# Minibinder mutants against a Micromonosporaceae cupin type-1 domain-containing protein

Target sequence: MQLRRLPVTSPPIPQGGGRVRSAAGELAKIVDGGSYRYLAYLEFLPEAGRPRGNHYHAARTETLYVISGRLRGVFLDLDSGERVEALLEAGDLVTLAPRCAHVFQALERAQAVELADRPYDPADTFPCAVSDAAS

Starting binder sequence: GTRERVVGVEESGTVRVEIRVIQSDEPAIPGRPEARRITVFVGDRVERATLTPRGFARFLPILRQLARDIAIEQAAAAAAAQ

A model of the two together, with the target as the first chain:
């Protein structure tokens, strides 16, 4: 997995992405180029919400961009056994390779978008608990 | 025991973001005796990882870039508040 904070810049936003803030609000260039076959909006609720994920994909690469709020993400590389637990906040971007098991849990109400290189395929989605058992 | 160390500092304007790590002494992945449990502080953010030395070496540049981006963002917010 890769973790990045999308930088706040002056216009124009660099090819690698960034965020510009003005009186009109914020524009975030999350991706510019590449091939994406999936885009979804997600809302996460802490009080009544379940964690999202506890699975991995065999072929799909995913990117999550956090618009607002705070999430705890847990990521397990199934080939190495390496594990990362990270706080995700507004402007954070995480990319999940195939066979990276993951879960997201809201610490407060959060909004995110999810991008992927492949359409959603339930045959490419494998249950794998990576939640609080490690902490 | 655990051993704390500062592994990086990023600055922008008056904002300073330290990267600090605490590493366990005991192996943390079956079959990988070099893997350790690591607690990472990027300023006030706390992250946890279980990594081999090679995995940590790959993770550290990510943490340094995150610290720099946070420092730039916080410095910009502080300037706008004045």
């Amino acid at each position: 997995m890769q973790l990045r904070r999308l930088p706040v810049t002056s216009p124009p936003i660099p090819q690698g992405g960034g965020r510009v803030r003005s009186a009109a609000g914020e524009l975030a260039k999350i991706v510019d180029g590449g091939s994406y076959r999936y885009l979804a909006y997600l809302e996460f609720l802490p009080e009544a919400g379940r964690p999202r994920g506890n699975h991995y994909h065999a072929a799909r690469t995913e990117t999550l961009y956090v618009i607002s709020g705070r999430l705890r993400g847990v990521f397990l590389d199934l080939d190495s056994g390496e594990r990362v637990e990270a706080l995700l906040e507004a402007g954070d971007l995480v990319t999940l390779a195939p066979r990276c098991a993951h879960v997201f849990q809201a610490l407060e109400r959060a909004q995110a978008v999810e991008l992927a290189d492949r359409p959603y395929d339930p045959a490419d989605t494998f249950p794998c608990a990576v939640s609080d058992a490690a902490s | 025991g655990t051993r704390e160390r500062v592994v990086g500092v990023e600055e922008s304007g008056t904002v300073r973001v330290e990267i600090r790590v605490i590493q366990s002494d005991e192996p943390a992945i079956p079959g990988r005796p070099e893997a350790r449990r690591i607690t990472v502080f990027v300023g006030d953010r706390v992250e946890r990882a279980t990594l081999t030395p090679r995995g940590f070496a790959r993770f550290l540049p990510i943490l340094r870039q995150l610290a720099r981006d946070i420092a730039i963002e916080q410095a910009a917010a502080a300037a706008a508040a004045q």

All structures are computer models, and every effect on binding is predicted from them rather than measured.

Mutant 1. D69G and E73Y alter the helix of the starting binder, the first running best. Asp69 rests against target Arg5 and Pro7, while Glu73 touches target Val8 and forms salt bridges with Arg5, Arg19 and Arg21. Predicted binding is greatly reduced. Neither Gly69 nor Tyr73 keeps a stable contact. Removing acids from an arginine-rich patch is a likely cause, and glycine may also loosen the helix, but the two mutations cannot be judged separately.

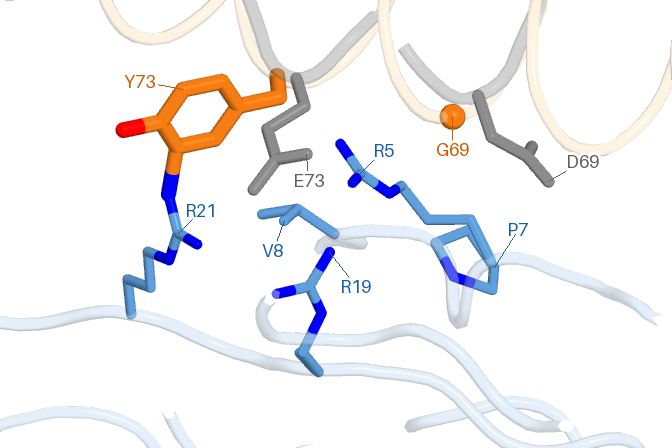
D69G and E73Y with target Arg5, Pro7, Val8, Arg19 and Arg21; in the close-ups, old side chains are gray, new ones orange and target residues blue. Throughout, dashed lines are the polar contacts of just the one model drawn; the text follows the consensus of the predictions, so the two can differ.

Mutant 2. I70L changes a helix residue that only grazes target Arg5. Predicted binding is essentially unchanged, and the starting design remains the running best. Leu70 has no lasting hold on the target. Binder Glu73 loses target Val8 and Arg19, while binder Arg58 gains a salt bridge to target Glu82, so these shifts may offset each other.

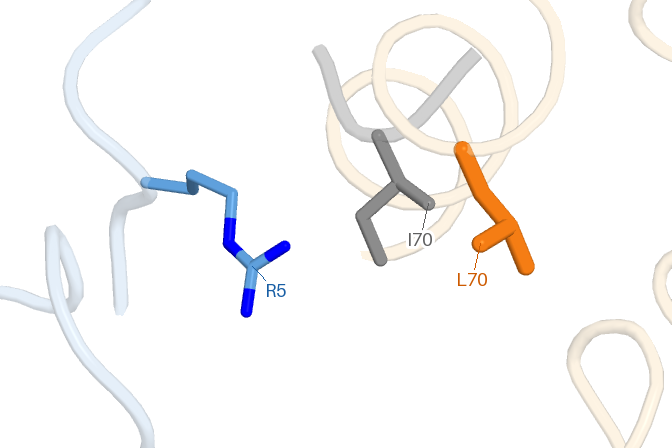
I70L beside target Arg5.

Mutant 3. L51Q and E73I replace binder Leu51, which lies against target Glu82 from strand 4, and Glu73, the partner of target Arg5, Val8, Arg19 and Arg21. The result is a large predicted loss. The mutant cannot be placed reliably on the target. Glutamine makes a hydrophobic strand position polar and isoleucine cannot form salt bridges, so either could be responsible.

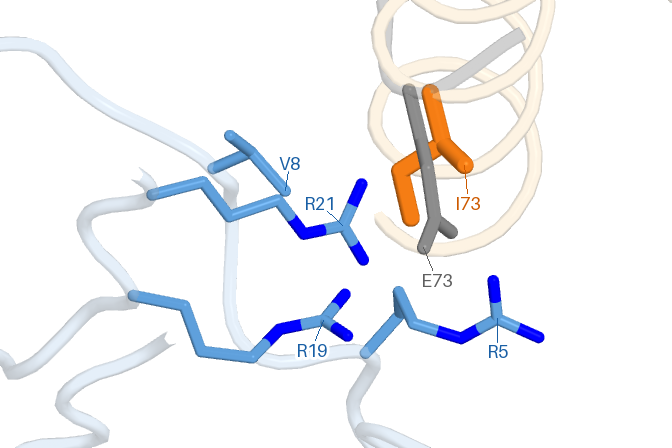
E73I overlaid on the earlier design's pose, with target Arg5, Val8, Arg19 and Arg21.

Mutant 4. R32K and R45H exchange two binder arginines. Arg32, in a loop, touches target Ser80 and hydrogen-bonds to its backbone. Arg45, on strand 4, bonds to the backbone of target Leu87 and pairs with Glu89 and Asp92, but sits near the like charge of target Arg5. Predicted binding stays about level, and the mutations are not kept. Lys32 still touches Ser80, and His45 lies against Leu87 and hydrogen-bonds to Glu89. Binder Glu73 loses target Arg5, Val8 and Arg19, while binder Arg58 picks up target Glu82. Relief of the repulsion at position 45 may help make up for the lost bridges.

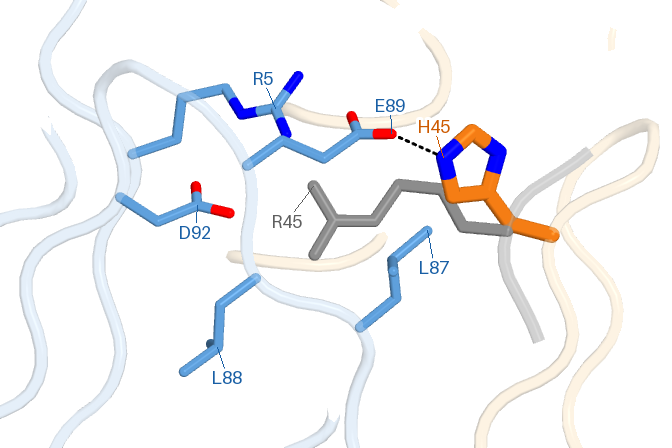
R45H with target Arg5, Leu87, Leu88, Glu89 and Asp92.

Mutant 5. A49Q and T50D fall on binder strand 4, where Ala49 contacts target Val84 and Thr50 pairs backbone to backbone with target Arg83. This mutant is expected to be a much weaker binder. Its position on the target is uncertain. Glutamine may be too large for the space beside Val84, and aspartate is a poor strand former, so both could disturb the pairing.

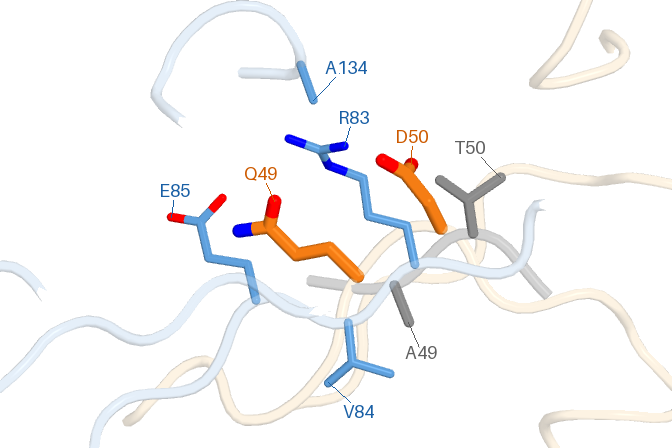
A49Q and T50D overlaid on the earlier design's pose, with target Arg83, Val84, Glu85 and Ala134.

Mutant 6. V46F and L51I are also on strand 4. Binder Val46 has no regular target partner, and Leu51 touches target Glu82. Predicted binding drops sharply. No dependable model of the complex emerges. Both positions stay hydrophobic, which suggests a problem of shape, whether from the larger ring at 46 or the branching near the backbone at 51.

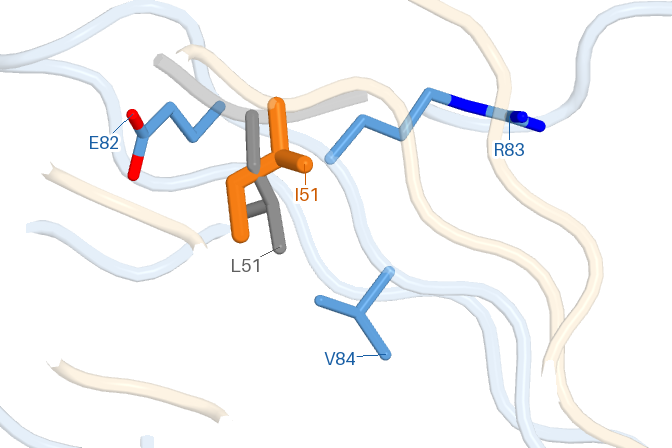
L51I with target Glu82, Arg83 and Val84.

Mutant 7. A49I enlarges the binder side chain that meets target Val84. The mutant is predicted to bind far more weakly. Ile49 still touches Val84, but binder Ile29 and Arg32 lose their packing against the target's Ser80 to Glu82 stretch. New contacts link binder Arg58, Phe59 and Leu66 to target Glu82, Met1 and Leu3, respectively. The extra bulk probably shifts the binder out of its seat, suggesting that position 49 has little spare room.

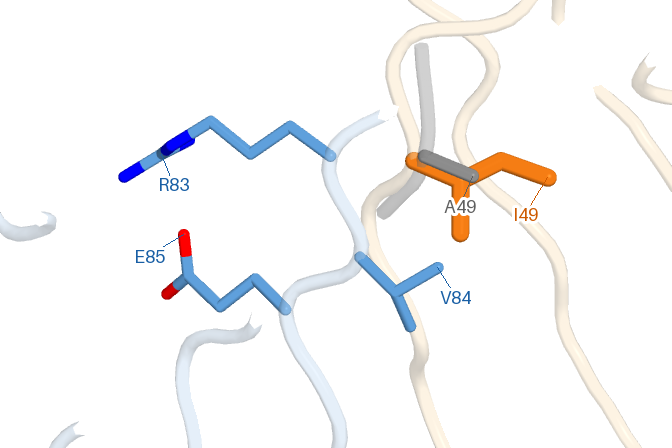
A49I with target Arg83, Val84 and Glu85.

Mutant 8. R48E and A49E replace binder Arg48, whose backbone pairs with target Glu85, and Ala49, next to target Val84. A large loss is predicted. The modelled binder finds no convincing placement. Glu48 could repel Glu85, while Glu49 would bring both charge and bulk against a hydrophobic residue, in keeping with the other enlargements at 49.

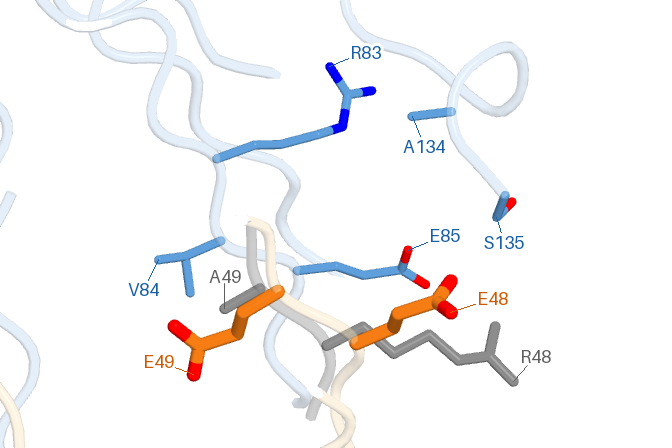
R48E and A49E overlaid on the earlier design's pose, with target Arg83, Val84, Glu85, Ala134 and Ser135.

Mutant 9. R45H and Q65Y change binder Arg45, which reaches target Leu87, Glu89 and Asp92, and Gln65, a helix residue with no consistent target contact. Predicted binding is greatly reduced. The complex is too uncertain for contacts to be assigned. Because His45 is tolerated alongside Lys32 in mutant 4, suspicion falls on the bulky Tyr65 or on the combination, though Q65Y is not tested alone.

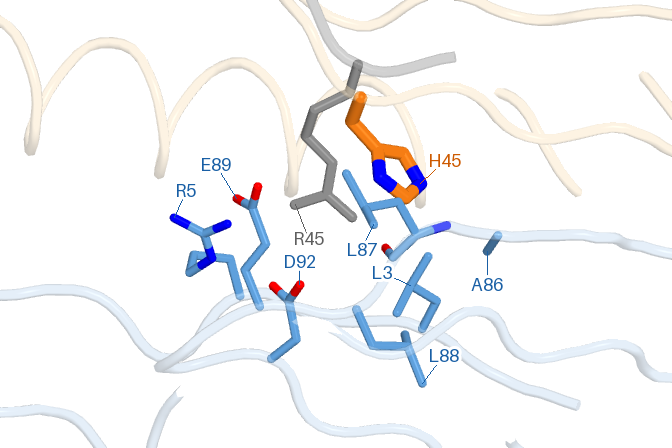
R45H overlaid on the earlier design's pose, with target Leu3, Arg5, Ala86, Leu87, Leu88, Glu89 and Asp92.

Mutant 10. L51F and Q65W put aromatic rings in place of binder Leu51, which touches target Glu82, and Gln65, which makes no persistent contact. A much weaker binder is expected. Again no reliable docked arrangement appears. Crowding is plausible at either site, since earlier mutants with a changed residue 51 or an aromatic residue 65 fare similarly.

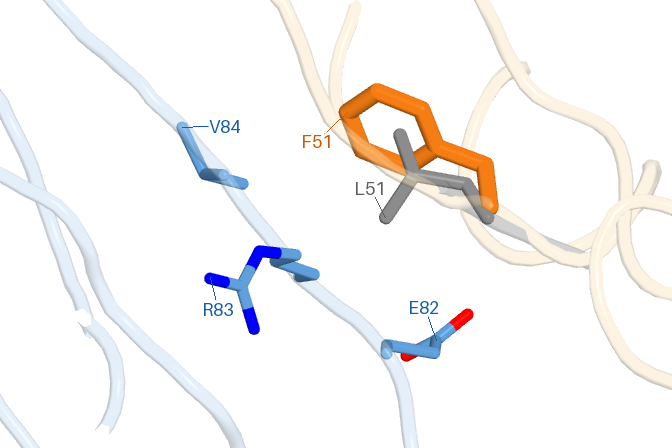
L51F overlaid on the earlier design's pose, with target Glu82, Arg83 and Val84.

Mutant 11. R48Y and T52K alter binder Arg48, the backbone partner of target Glu85, and Thr52, a loop residue that hydrogen-bonds to target Glu82. There is no appreciable change in predicted binding, and the running best stays. Tyr48 preserves the backbone pairing and also lies against Glu85, while Lys52 bonds to the backbone of target Ser80 instead of Glu82. Binder Ile29 loses its contacts and Arg32 its hydrogen bond, but binder Arg58, Ile62 and Gln65 gain target Glu82, Met1 and Arg4, respectively. Position 48 probably accepts tyrosine because its main bond comes from the backbone.

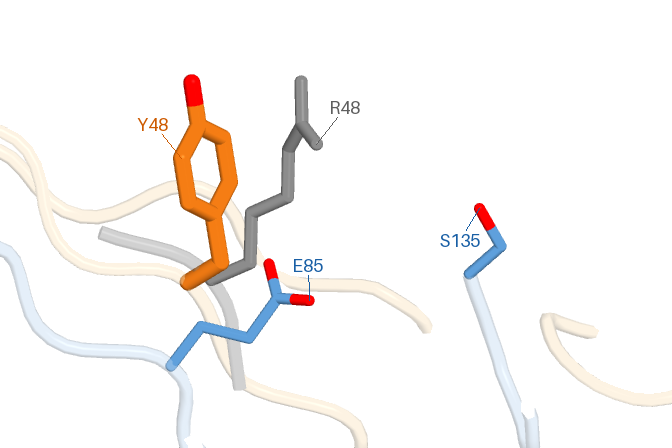
R48Y with target Glu85 and Ser135.

Mutant 12. F56Y adds a hydroxyl to a binder helix residue that has no stable contact with the target. Predicted binding is improved, and this mutant becomes the running best. Tyr56 does not engage the target either, but its neighbors close around target Glu82: binder Thr52 adds packing, Gly55 a backbone hydrogen bond and Arg58 a salt bridge. The effect is presumably indirect, perhaps a settling of the start of the helix. The Arg58 bridge alone is unlikely to explain it, since it also appears in mutants with no predicted gain.

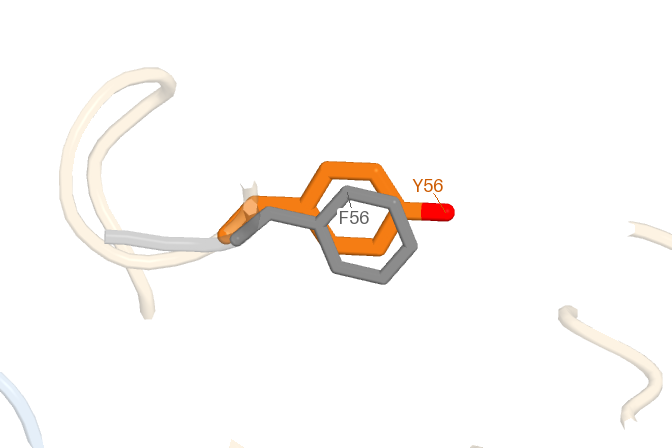
F56Y, with no target residue close enough to be drawn.

Mutant 13. L51F and E73D are made on the Tyr56 design, where binder Leu51 touches target Glu82 and Glu73 meets target Arg5, Val8, Arg19 and Arg21. The predicted loss is large. Phe51 contacts Glu82 and Val84, and Asp73 keeps the bridges to Arg5 and Arg19 but loses Val8 and Arg21. The binder helix gains contacts with target Arg4 and Arg5, while binder Ile29, Arg32 and Arg45 lose packing on target Gly81, Ser80 and Leu87. The larger ring, the shorter acid or both may pull the binder out of alignment.

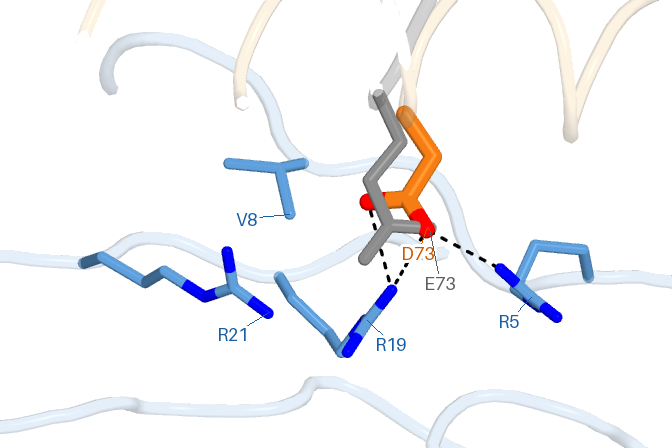
E73D with target Arg5, Val8, Arg19 and Arg21.

Mutant 14. I70L is now made on the Tyr56 design, in which binder Ile70 again just brushes target Arg5. The mutant is predicted to bind more weakly. Leu70 holds no contact, and binder Glu73 loses target Val8 and Arg21. As in mutant 2, the swap seems to disturb Glu73 one helical turn away. Here the Arg58 bridge is already present and cannot be gained in compensation, which may explain the different outcome.

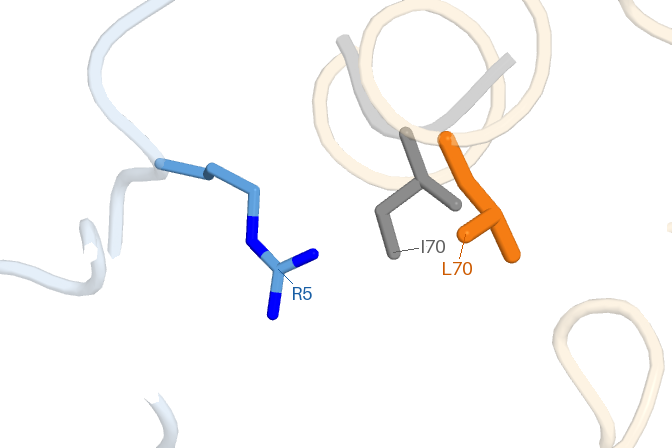
I70L beside target Arg5.

Mutant 15. R58E and E73Q change two charged residues of the binder helix. Arg58 pairs with target Glu82, and Glu73 touches target Val8 and pairs with Arg5, Arg19 and Arg21. Predicted binding is reduced. Glu58 has no stable partner, and Gln73 only skims Arg5 and Arg21. Lost charge pairing at both ends of the helix is the likely reason, although the share of each is unknown.

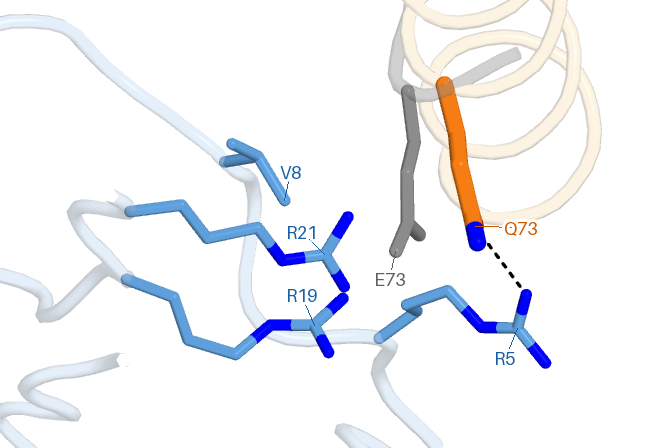
E73Q with target Arg5, Val8, Arg19 and Arg21.

Mutant 16. R58N replaces the binder arginine that forms a salt bridge with target Glu82. This is expected to be a weaker binder. Asn58, short and neutral, keeps no contact with the target. As a single mutation, it supports the inference that the bridge is useful in the Tyr56 design.

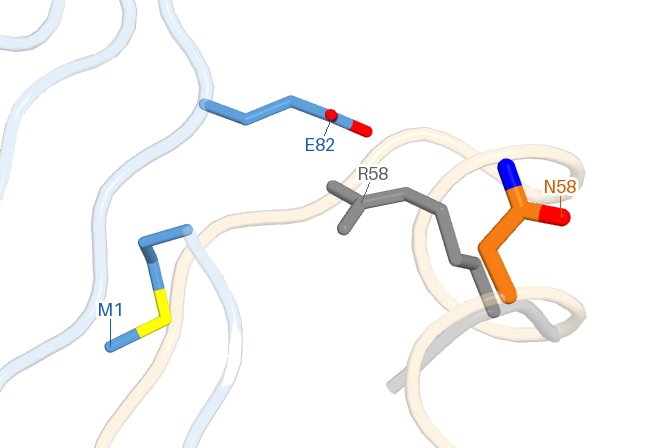
R58N with target Met1 and Glu82.

Mutant 17. E47L and A78D change binder Glu47, which lies against target Ala86 and hydrogen-bonds to the backbone of Leu87, and Ala78, a late helix residue without a regular target partner. A large predicted gain makes this the new running best. Leu47 keeps the Ala86 contact without the hydrogen bond, Asp78 stays clear of the target, and binder Asp69 gains a salt bridge to target Arg4. Leucine may suit the nonpolar Ala86 better than an acid does, while Asp78 could attract the target's arginines from a distance. Neither mutation is tested alone, so the credit belongs to the pair.

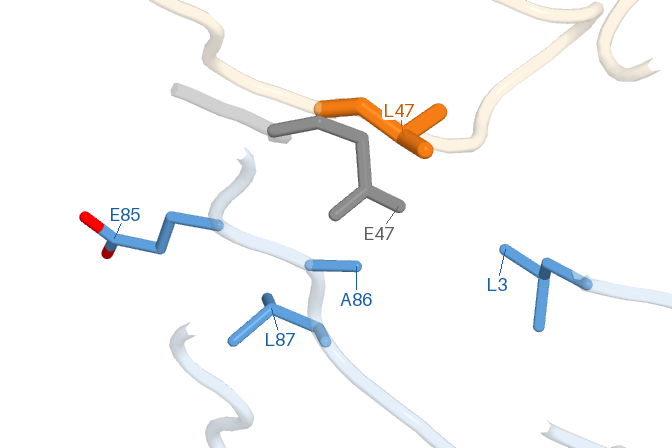
E47L with target Leu3, Glu85, Ala86 and Leu87.

Mutant 18. R32K and D69Q are made on the design carrying Leu47, Tyr56 and Asp78. Binder Arg32 touches target Ser80, and Asp69 pairs with target Arg4, rests on Arg5 and bonds to its backbone. Predicted binding is about the same, so neither mutation is carried forward. Lys32 touches Ser80 and bonds to its backbone. Gln69 lies against target Arg5 and Pro7 without the salt bridge, and binder Gln65 takes over the bond to the Arg5 backbone. These replacement contacts may be why the charge at 69 can be spared.

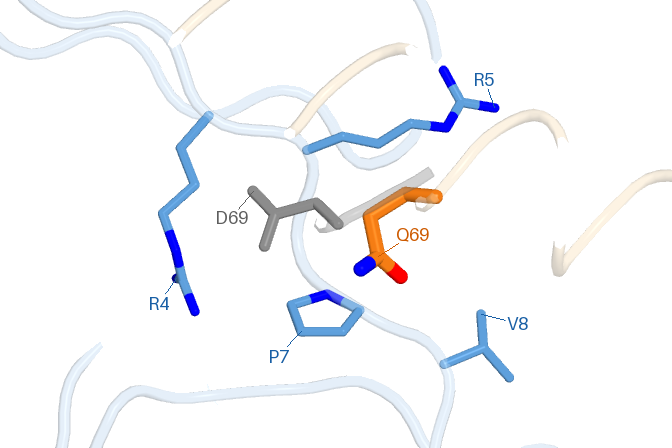
D69Q with target Arg4, Arg5, Pro7 and Val8.

Mutant 19. F41R changes a residue on binder strand 3 that has no sustained contact with the target. The outcome is a predicted loss. Arg41 makes no lasting contact either, so the interface does not explain the result. Phenylalanine may help support the binder's own fold.

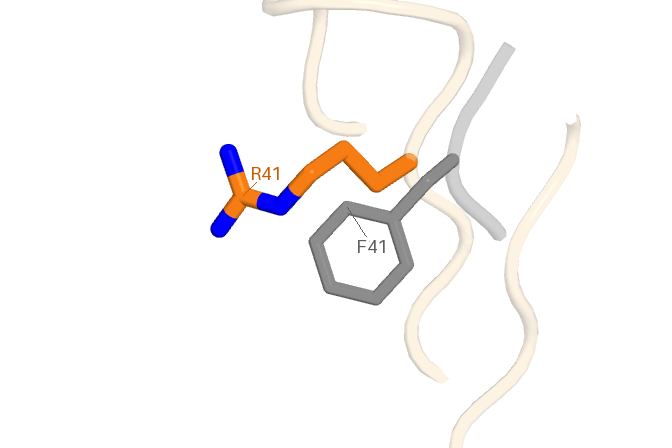
F41R, with no target residue close enough to be drawn.

The best design overall is mutant 17, which carries E47L, F56Y and A78D. It has a confidently modelled interface and is predicted to bind much more tightly than the starting design.

Final binder sequence: GTRERVVGVEESGTVRVEIRVIQSDEPAIPGRPEARRITVFVGDRVLRATLTPRGYARFLPILRQLARDIAIEQAAADAAAQ

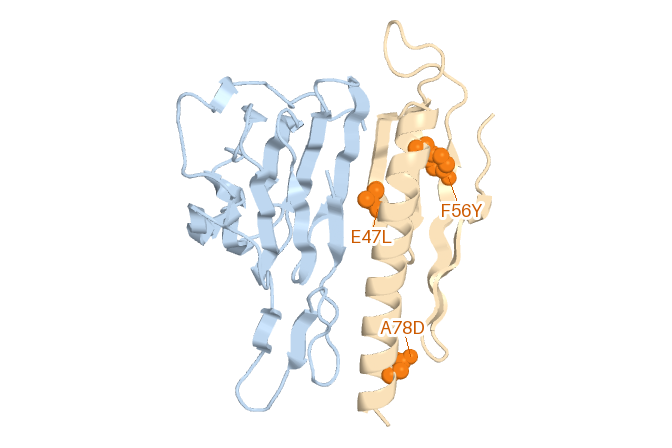
The whole final complex, with the target pale blue, the binder pale orange and the side chains that differ from the start as orange spheres.

The predictions favor a binder that pairs a strand with the target's Glu82 to Leu87 stretch and lays a helix along the target's N-terminal residues. Binder positions 48 and 50 supply the backbone pairing with target Glu85 and Arg83. Around them, the models favor a small alanine at 49 against target Val84, leucine at 51, and leucine at 47 against target Ala86, the last supported only together with Asp78. Arg45 anchors one end of the strand at target Leu87 and Asp92. At the other end, target Glu82 is best served by hydrogen bonds from binder Thr52 and Gly55 and a positive charge at 58, with Tyr56 apparently helping indirectly.

Along the binder helix, the favored design sets hydrophobic Phe59, Ile62 and Leu66 against target Val84, Leu3 and Arg5, respectively, and Glu73 against target Arg5 and Arg19. Every mutant that replaces Glu73 has a predicted loss, though each carries a second mutation. Binder positions 32, 45, 48, 52 and 69 accept some substitutions in particular pairs.

The predictions argue against added bulk at binder position 49, removal of the charge at 58, leucine at 70 in the Tyr56 design and arginine at 41. With less certainty, because the mutations come in pairs, they also disfavor replacing Leu51, acids at 48 or 50, aromatic rings at 46 or 65, and glycine at 69.